Side-chain choices in a minibinder against ArdB

The site on the bacterial protein ArdB posed a problem of mixed chemistry. Its helices displayed aromatic rings among small residues, while acidic and basic side chains lay nearby. A binder had to cover the nonpolar surface without burying charged groups that lacked a partner.

The target sequence was: MANIVTAKIYGPAQKMRFLPYAFAEFYLQAENYVCSFMKKYAVGYDGGCWEYITYENGACAFIAPDGYQLTLPNYFDEPVSAKEAGIIVALYAYSHFCYVAFERGWQRVNETMAERYHTLRDFTETLPPESQSRIFRAID

The starting minibinder, 73 residues long, was: SEYQELRLQTPVFLGMVAQKPPSDESRRLFKELKRAMEALKKDPENQEIIARVKAIQERLRELVAEAERARRQ

Here is the predicted structure of the unmutated complex.
């Protein structure tokens, strides 16, 4: 039986509560992944204040410091909002750690990362059509 | 179920192709994988779709392994 849950936003002070919950054993690597991703692909990224969010269906993601032009290797090249950037980088992070856990034979962590990915993907399907389209094209 | 196991593995393959500069073949195959998984969701016991998903996954694993060997050389 599913409970109705409202979205909850966590500030920087809750990072060490949020990251281990969302990323399990990869929580330190998740922070590094996000930083590297944004430095590489978000035009003009120079750090800033990140927030963390648990959406209504239980999905765990980020809220970036700002909106950015994301220029990705799959030829996506569009401005995205702070929340859209946070969802995009989370989806890439979960899939990356799925692969890392799979390679290491860490089945429980692999399953947790896959669950996080799918829950966030399901949430993305509830977004307005334009936002949903941008996110899915970014992770295509 | 077999569907649930294949669904669990799908983001592993995104992680594989996203970790390296994607080849056109690997990107195309991942798009085909997503399409096959959507079809399998509607018909989870369809052995033809299951076989197709597994074949795509095998080919993606081969492409990544080839790229890994080429990178080390």
């Amino acid at each position: 039986m599913a409970n109705i849950v409202t979205a909850k936003i966590y500030g920087p002070a809750q990072k060490m509560r949020f990251l281990p919950y969302a990323f399990a054993e990869f929580y330190l690597q998740a922070e590094n992944y996000v930083c590297s991703f944004m430095k590489k692909y978000a035009v003009g990224y120079d750090g800033g204040c990140w927030e963390y969010i648990t959406y209504e269906n239980g999905a765990c993601a980020f809220i970036a410091p700002d909106g950015y032009q994301l220029t990705l290797p799959n030829y996506f090249d569009e401005p995205v909002s702070a929340k859209e950037a946070g969802i995009i980088v989370a989806l890439y992070a979960y899939s990356h750690f799925c692969y890392v856990a799979f390679e290491r034979g860490w089945q429980r962590v692999n399953e947790t990362m896959a669950e996080r990915y799918h829950t966030l993907r399901d949430f993305t399907e509830t977004l307005p059509p334009e936002s949903q389209s941008r996110i899915f094209r970014a992770i295509d | 179920s077999e569907y649930q196991e294949l669904r669990l593995q799908t983001p592993v393959f995104l992680g594989m192709v996203a970790q390296k500069p994607p080849s056109d073949e690997s990107r195309r195959l991942f798009k085909e994988l997503k399409r096959a998984m959507e079809a399998l969701k509607k018909d989870p016991e369809n052995q033809e779709i299951i076989a197709r998903v597994k074949a795509i996954q095998e080919r993606l694993r081969e492409l990544v392994a080839e790229a890994e060997r080429a990178r080390r050389q």

All structures were modeled, so every effect on binding was a prediction and none was measured.

The binder's first helix lay against target residues including S95, C98, Y99, F102, Y117 and H118, and its second helix reached the target's terminal D140. Each candidate carried one substitution in the binder and was ranked against the working design, meaning the best sequence up to that point.

The first candidate changed P to I at position 11, where the proline in the first helix rested against target S95, C98, A114, Y117 and H118. Predicted affinity was lower, and the binder could not be placed with confidence. A larger, branched side chain may have fitted poorly in such close surroundings.

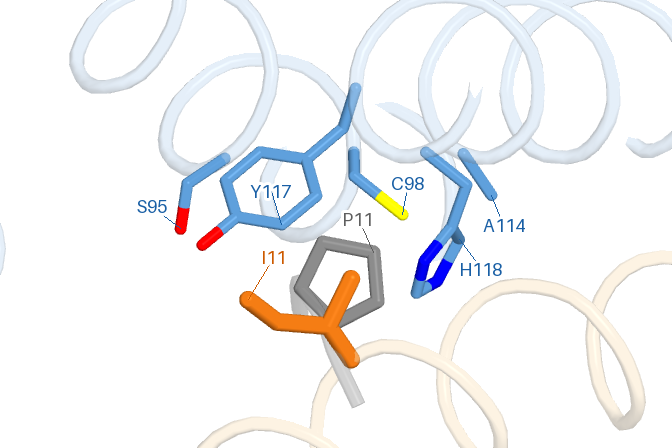
P to I at position 11, with the old side chain in gray, the new one in orange, and target S95, C98, A114, Y117 and H118 in blue. These views use one predicted model apiece and draw its polar contacts as dashes; only those that persist from model to model count as bonds in the text.

R to M at position 7 replaced a first-helix arginine that lay against target H118 and shared a backbone hydrogen bond with it. This candidate ranked lower and gave no reliable complex. Methionine kept much of the length, which suggested that arginine's charged tip mattered.

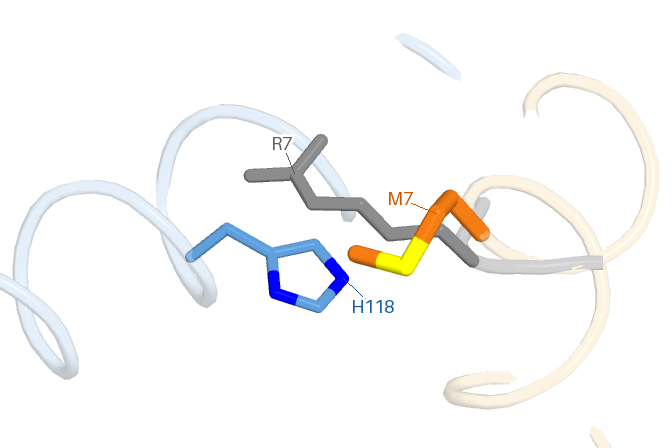
R to M at position 7, overlaid on the earlier pose beside target H118.

P to M at position 11 returned to the proline enclosed by target S95, C98, A114, Y117 and H118. The substitution was predicted to diminish binding. The binder's placement was uncertain, but flexibility apparently did not make a larger residue acceptable here.

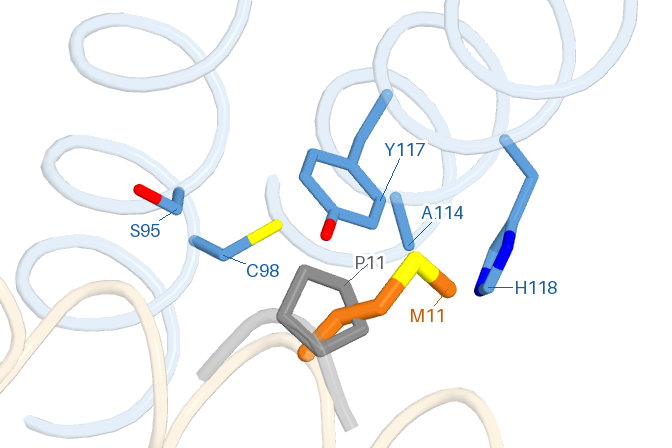
P to M at position 11, overlaid on the earlier pose among target S95, C98, A114, Y117 and H118.

R to N at position 7 put a short amide in place of the arginine touching target H118. Predicted affinity decreased, and no dependable arrangement emerged. Polarity alone seemed no better able to replace arginine than length alone.

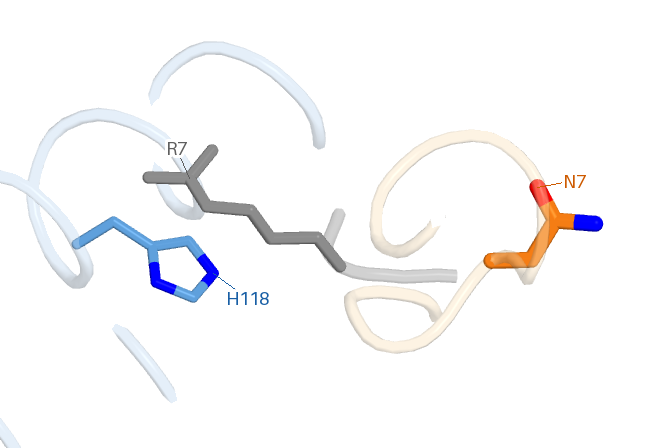
R to N at position 7, overlaid on the earlier pose beside target H118.

P to A at position 11 left a methyl group where the ring had met target C98, A114 and their neighbors. The candidate was expected to be a weaker binder, and its contacts could not be established. Since both smaller and larger residues had ranked lower, proline's shape or its effect on the helix backbone was probably important.

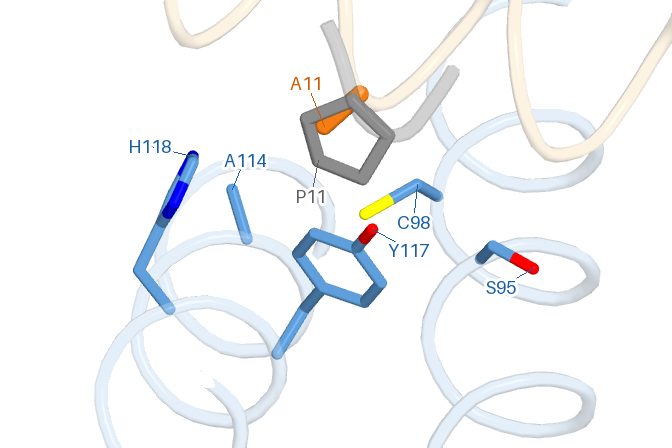
P to A at position 11, overlaid on the earlier pose among target S95, C98, A114, Y117 and H118.

In the second helix, R to Y at position 27 replaced an arginine that only grazed target N74 and Y75. This ranked lower. No trustworthy model of the complex resulted, and the faint original contacts did not explain the loss.

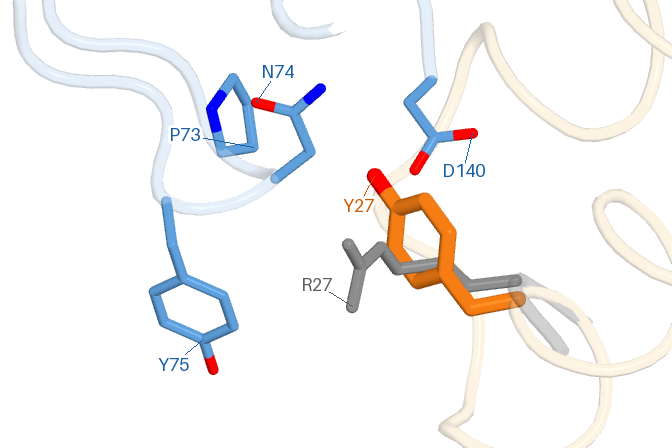
R to Y at position 27, overlaid on the earlier pose near target P73, N74, Y75 and D140.

M to L at position 16 altered a first-helix residue lying against target Y99. Predicted affinity was lower, with the binding geometry left unresolved. Both residues were hydrophobic, so unbranched methionine may simply have conformed better to the ring.

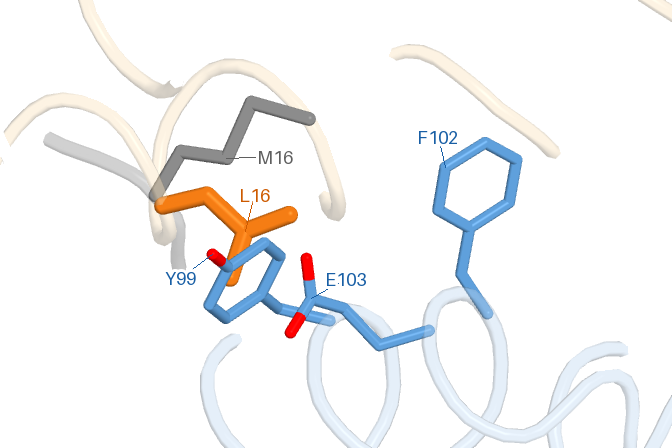
M to L at position 16, overlaid on the earlier pose near target Y99, F102 and E103.

Q to E at position 19 put a charge at the end of the first helix, where glutamine touched target Y99. Predicted affinity was essentially unchanged, and the starting sequence remained the working design. Glutamate kept that contact and added a hydrogen bond to target H96, while binder R7 gained a salt bridge to target D122. Lost packing of binder A18 on target Y92 and binder K31 on target D140 may have offset these gains.

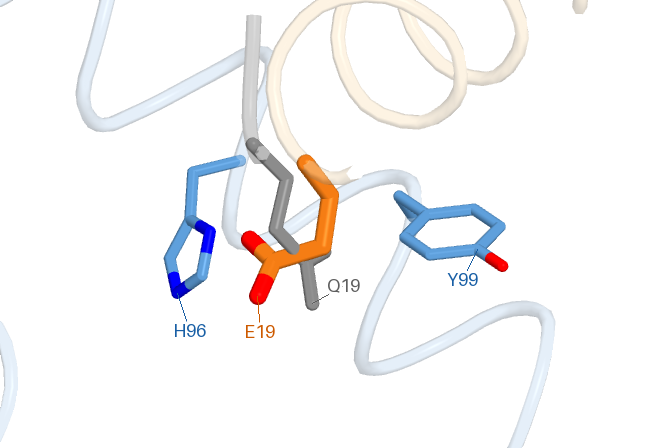
Q to E at position 19, with target H96 and Y99.

K to H at position 34 replaced a second-helix lysine that formed a salt bridge with target D140. Predicted affinity increased greatly, and this became the working design. Histidine settled against target R121, and binder P22 met target N74. The ring probably suited the flat end of the arginine well enough to outweigh some costs: binder L14 and A18 lost contact with target S95 and Y92, respectively, and binder E38 approached the like-charged target E125.

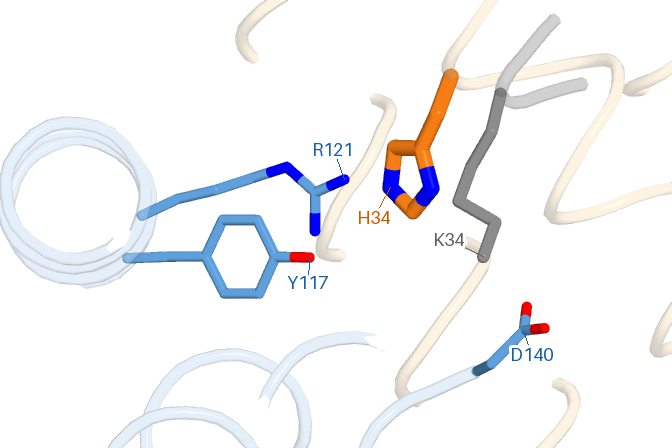
K to H at position 34, with target Y117, R121 and D140.

H to M at position 34 then exchanged the ring against target R121 for a flexible, nonpolar chain. The candidate ranked far lower. Methionine scarcely reached target R121 or D140, and binder P22 left target P73 and N74, although the earlier contacts of binder L14 and A18 returned. This supported the inference that a polar ring suited this charged patch.

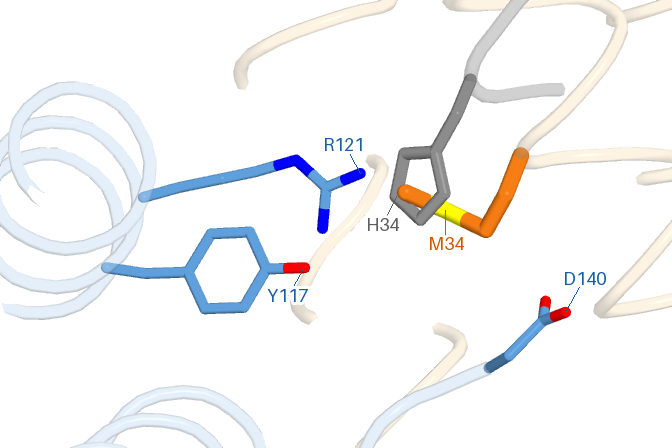
H to M at position 34, with target Y117, R121 and D140.

G to A at position 15 added a methyl group where the first helix made only glancing contact with target S95, H96 and Y99. It was predicted to diminish binding sharply. Alanine pressed against S95 and H96 and made a backbone hydrogen bond to S95, but binder P11, V12 and L14 lost their packing on target S95, F102 and Y117, respectively. Despite other new contacts, the added bulk probably nudged the helix out of its seat.

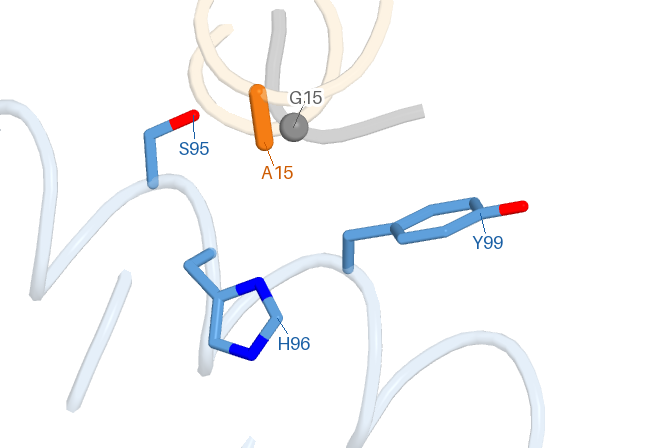
G to A at position 15, with target S95, H96 and Y99.

V to F at position 12 enlarged a first-helix residue nestled among target C98, Y99 and F102. Predicted affinity decreased. Phenylalanine touched the same residues, but contacts shifted elsewhere: binder T10 gained target H118, for example, while binder Q19 lost target Y99 and binder P22 lost target P73. Accommodating the ring seemed to disturb the surrounding fit.

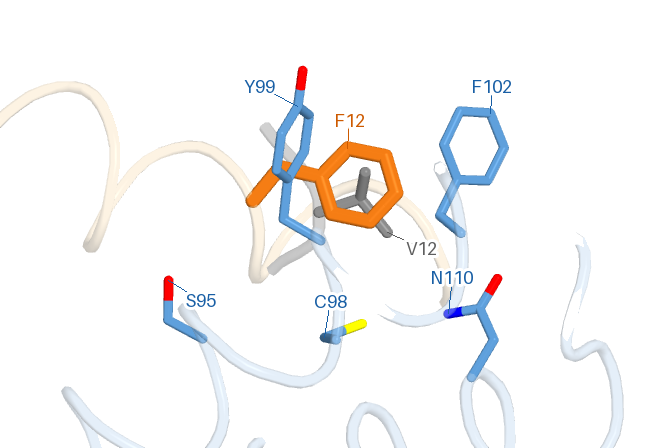
V to F at position 12, with target S95, C98, Y99, F102 and N110.

V to N at position 12 offered target C98, Y99 and F102 a polar residue close to valine in size. This candidate was expected to be a much weaker binder, and no convincing bound structure was obtained. An amide would probably have given up its hydrogen bonds to water for little return on this largely nonpolar patch.

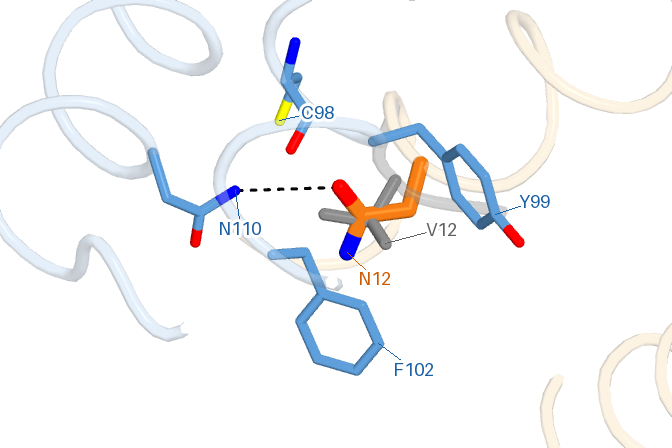
V to N at position 12, with target C98, Y99, F102 and N110.

K to Q at position 20 neutralized a loop residue that had no persistent contact with the target. The candidate ranked higher and became the working design, now carrying both H34 and Q20. Glutamine made no lasting contact either, although binder K41 gained a salt bridge to target D122 and binder P22 lost target N74. The benefit was presumably indirect, and the contacts did not establish its cause.

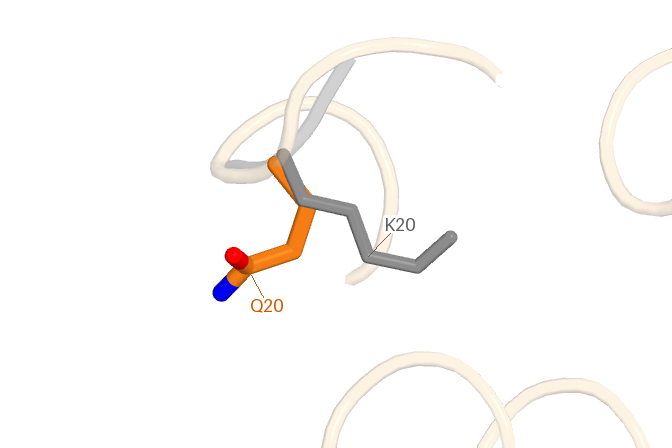
K to Q at position 20, with no target residue close enough to be drawn.

R to H at position 7 substituted a ring for the arginine that touched target H118 and shared a backbone hydrogen bond with it. Predicted affinity was far lower. Histidine preserved those interactions and added a hydrogen bond to H118, yet binder H34 lost target R121 and binder K41 lost its bridge to target D122. Like methionine and asparagine, it lacked arginine's combination of reach and charge, which may have helped orient the whole binder.

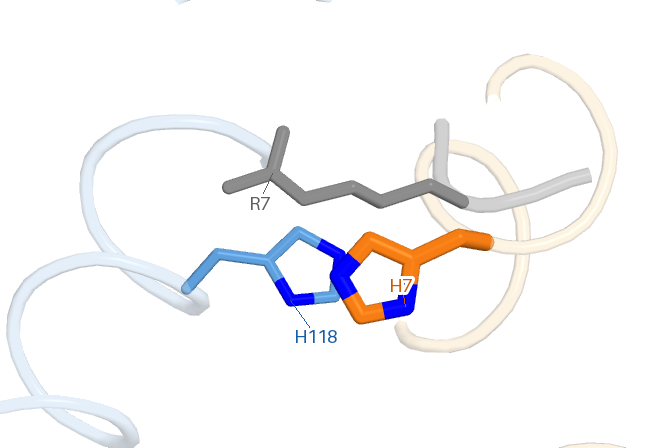
R to H at position 7, with target H118.

M to F at position 16 placed an aromatic ring where methionine met target Y99. Predicted affinity decreased steeply. Phenylalanine still touched Y99, so the contacts offered no explanation. Together with the leucine result, this suggested a need for a slender, flexible chain.

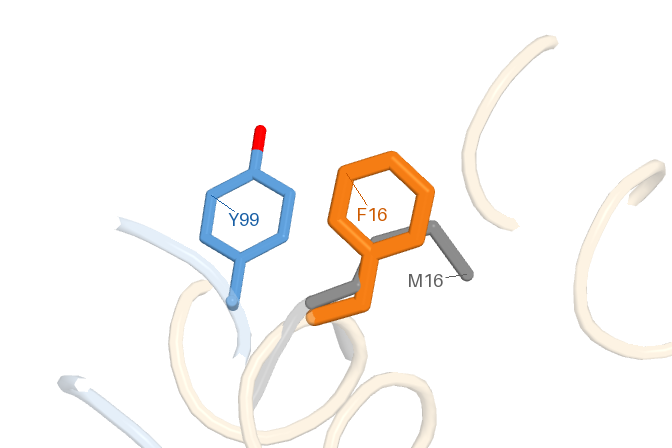
M to F at position 16, with target Y99.

F to V at position 30 reduced a second-helix side chain that lay against target D140. The substitution was predicted to boost binding greatly and joined H34 and Q20 in the working design. Valine kept the contact, binder H34 shifted its packing from target R121 to D140, and binder E38 was no longer close to target E125. The smaller residue probably let the helix settle with less charge repulsion.

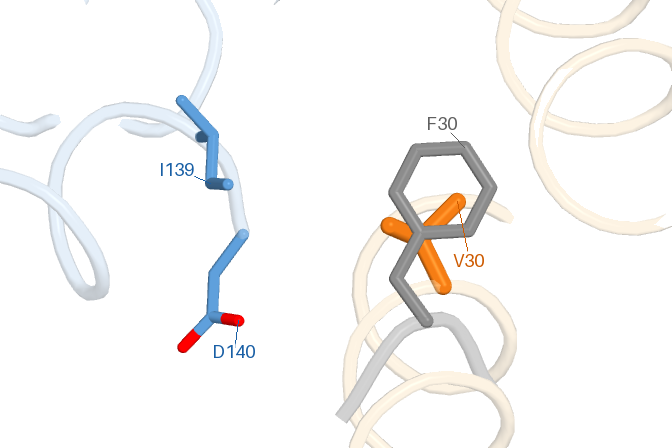
F to V at position 30, with target I139 and D140.

K to A at position 31 shortened the neighboring lysine, which also touched target D140. The candidate ranked about the same, so the working design kept its lysine. Alanine still reached D140, suggesting that the long chain and its charge contributed little at this stage.

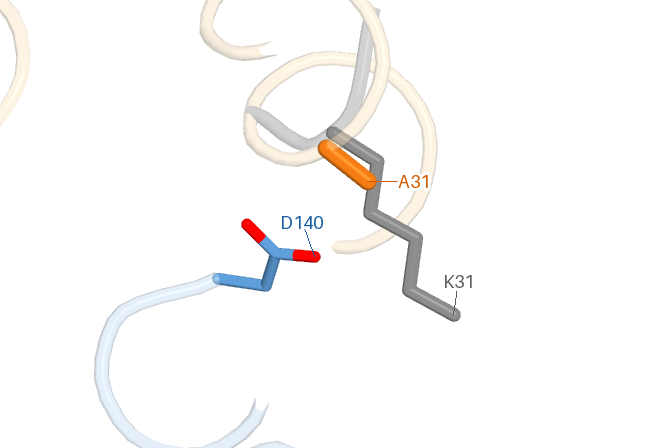
K to A at position 31, with target D140.

The best design of the series combined K to Q at position 20, F to V at position 30 and K to H at position 34. It ranked far higher than the start, and its interface was predicted with confidence.

Its sequence was: SEYQELRLQTPVFLGMVAQQPPSDESRRLVKELHRAMEALKKDPENQEIIARVKAIQERLRELVAEAERARRQ

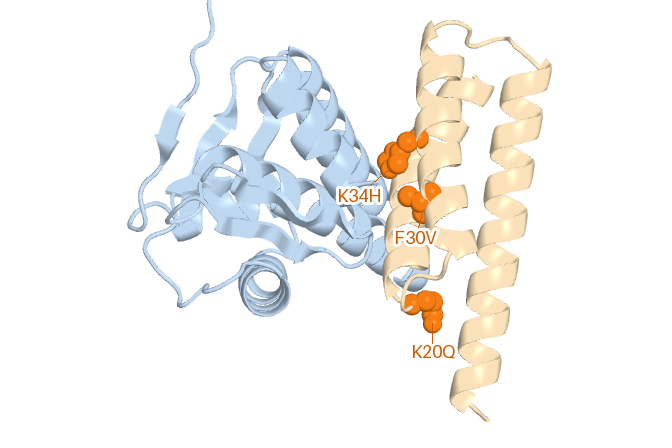
The whole final complex, with the target in pale blue, the binder in pale orange and the side chains that differ from the start as orange spheres.

Against ArdB, the predictions favored a closely fitted first helix. In the best design, binder R7 lay against target H118 and formed a salt bridge with E115, while binder P11 sat among target S95, C98, A114 and Y117. A compact hydrophobic valine at position 12 suited target C98, Y99 and F102, glycine was preferred to alanine at position 15, and flexible methionine at position 16 suited target Y99. Every replacement tried at these positions lowered predicted affinity, as did tyrosine in place of binder R27, whose arginine ended up against target N74 and Y75. Position 19 tolerated glutamate, position 31 tolerated alanine, and loop position 20 favored glutamine over lysine.

Along the second helix, the predictions favored a modest side chain at position 30 beside target D140, and a histidine at position 34, which in the best design touched D140 and hydrogen bonded to target R121. Salt bridges from binder E38 to target R121, binder K41 to target D122 and E125, and binder R35 to target D140 completed this region, although none was tested directly and R35 also lay near the like-charged R121. The changes to avoid, by these predictions, were extra bulk at positions 11, 12, 15 and 30, a polar residue at 12, a branched or aromatic residue at 16, and the loss of binder R7, P11 or H34.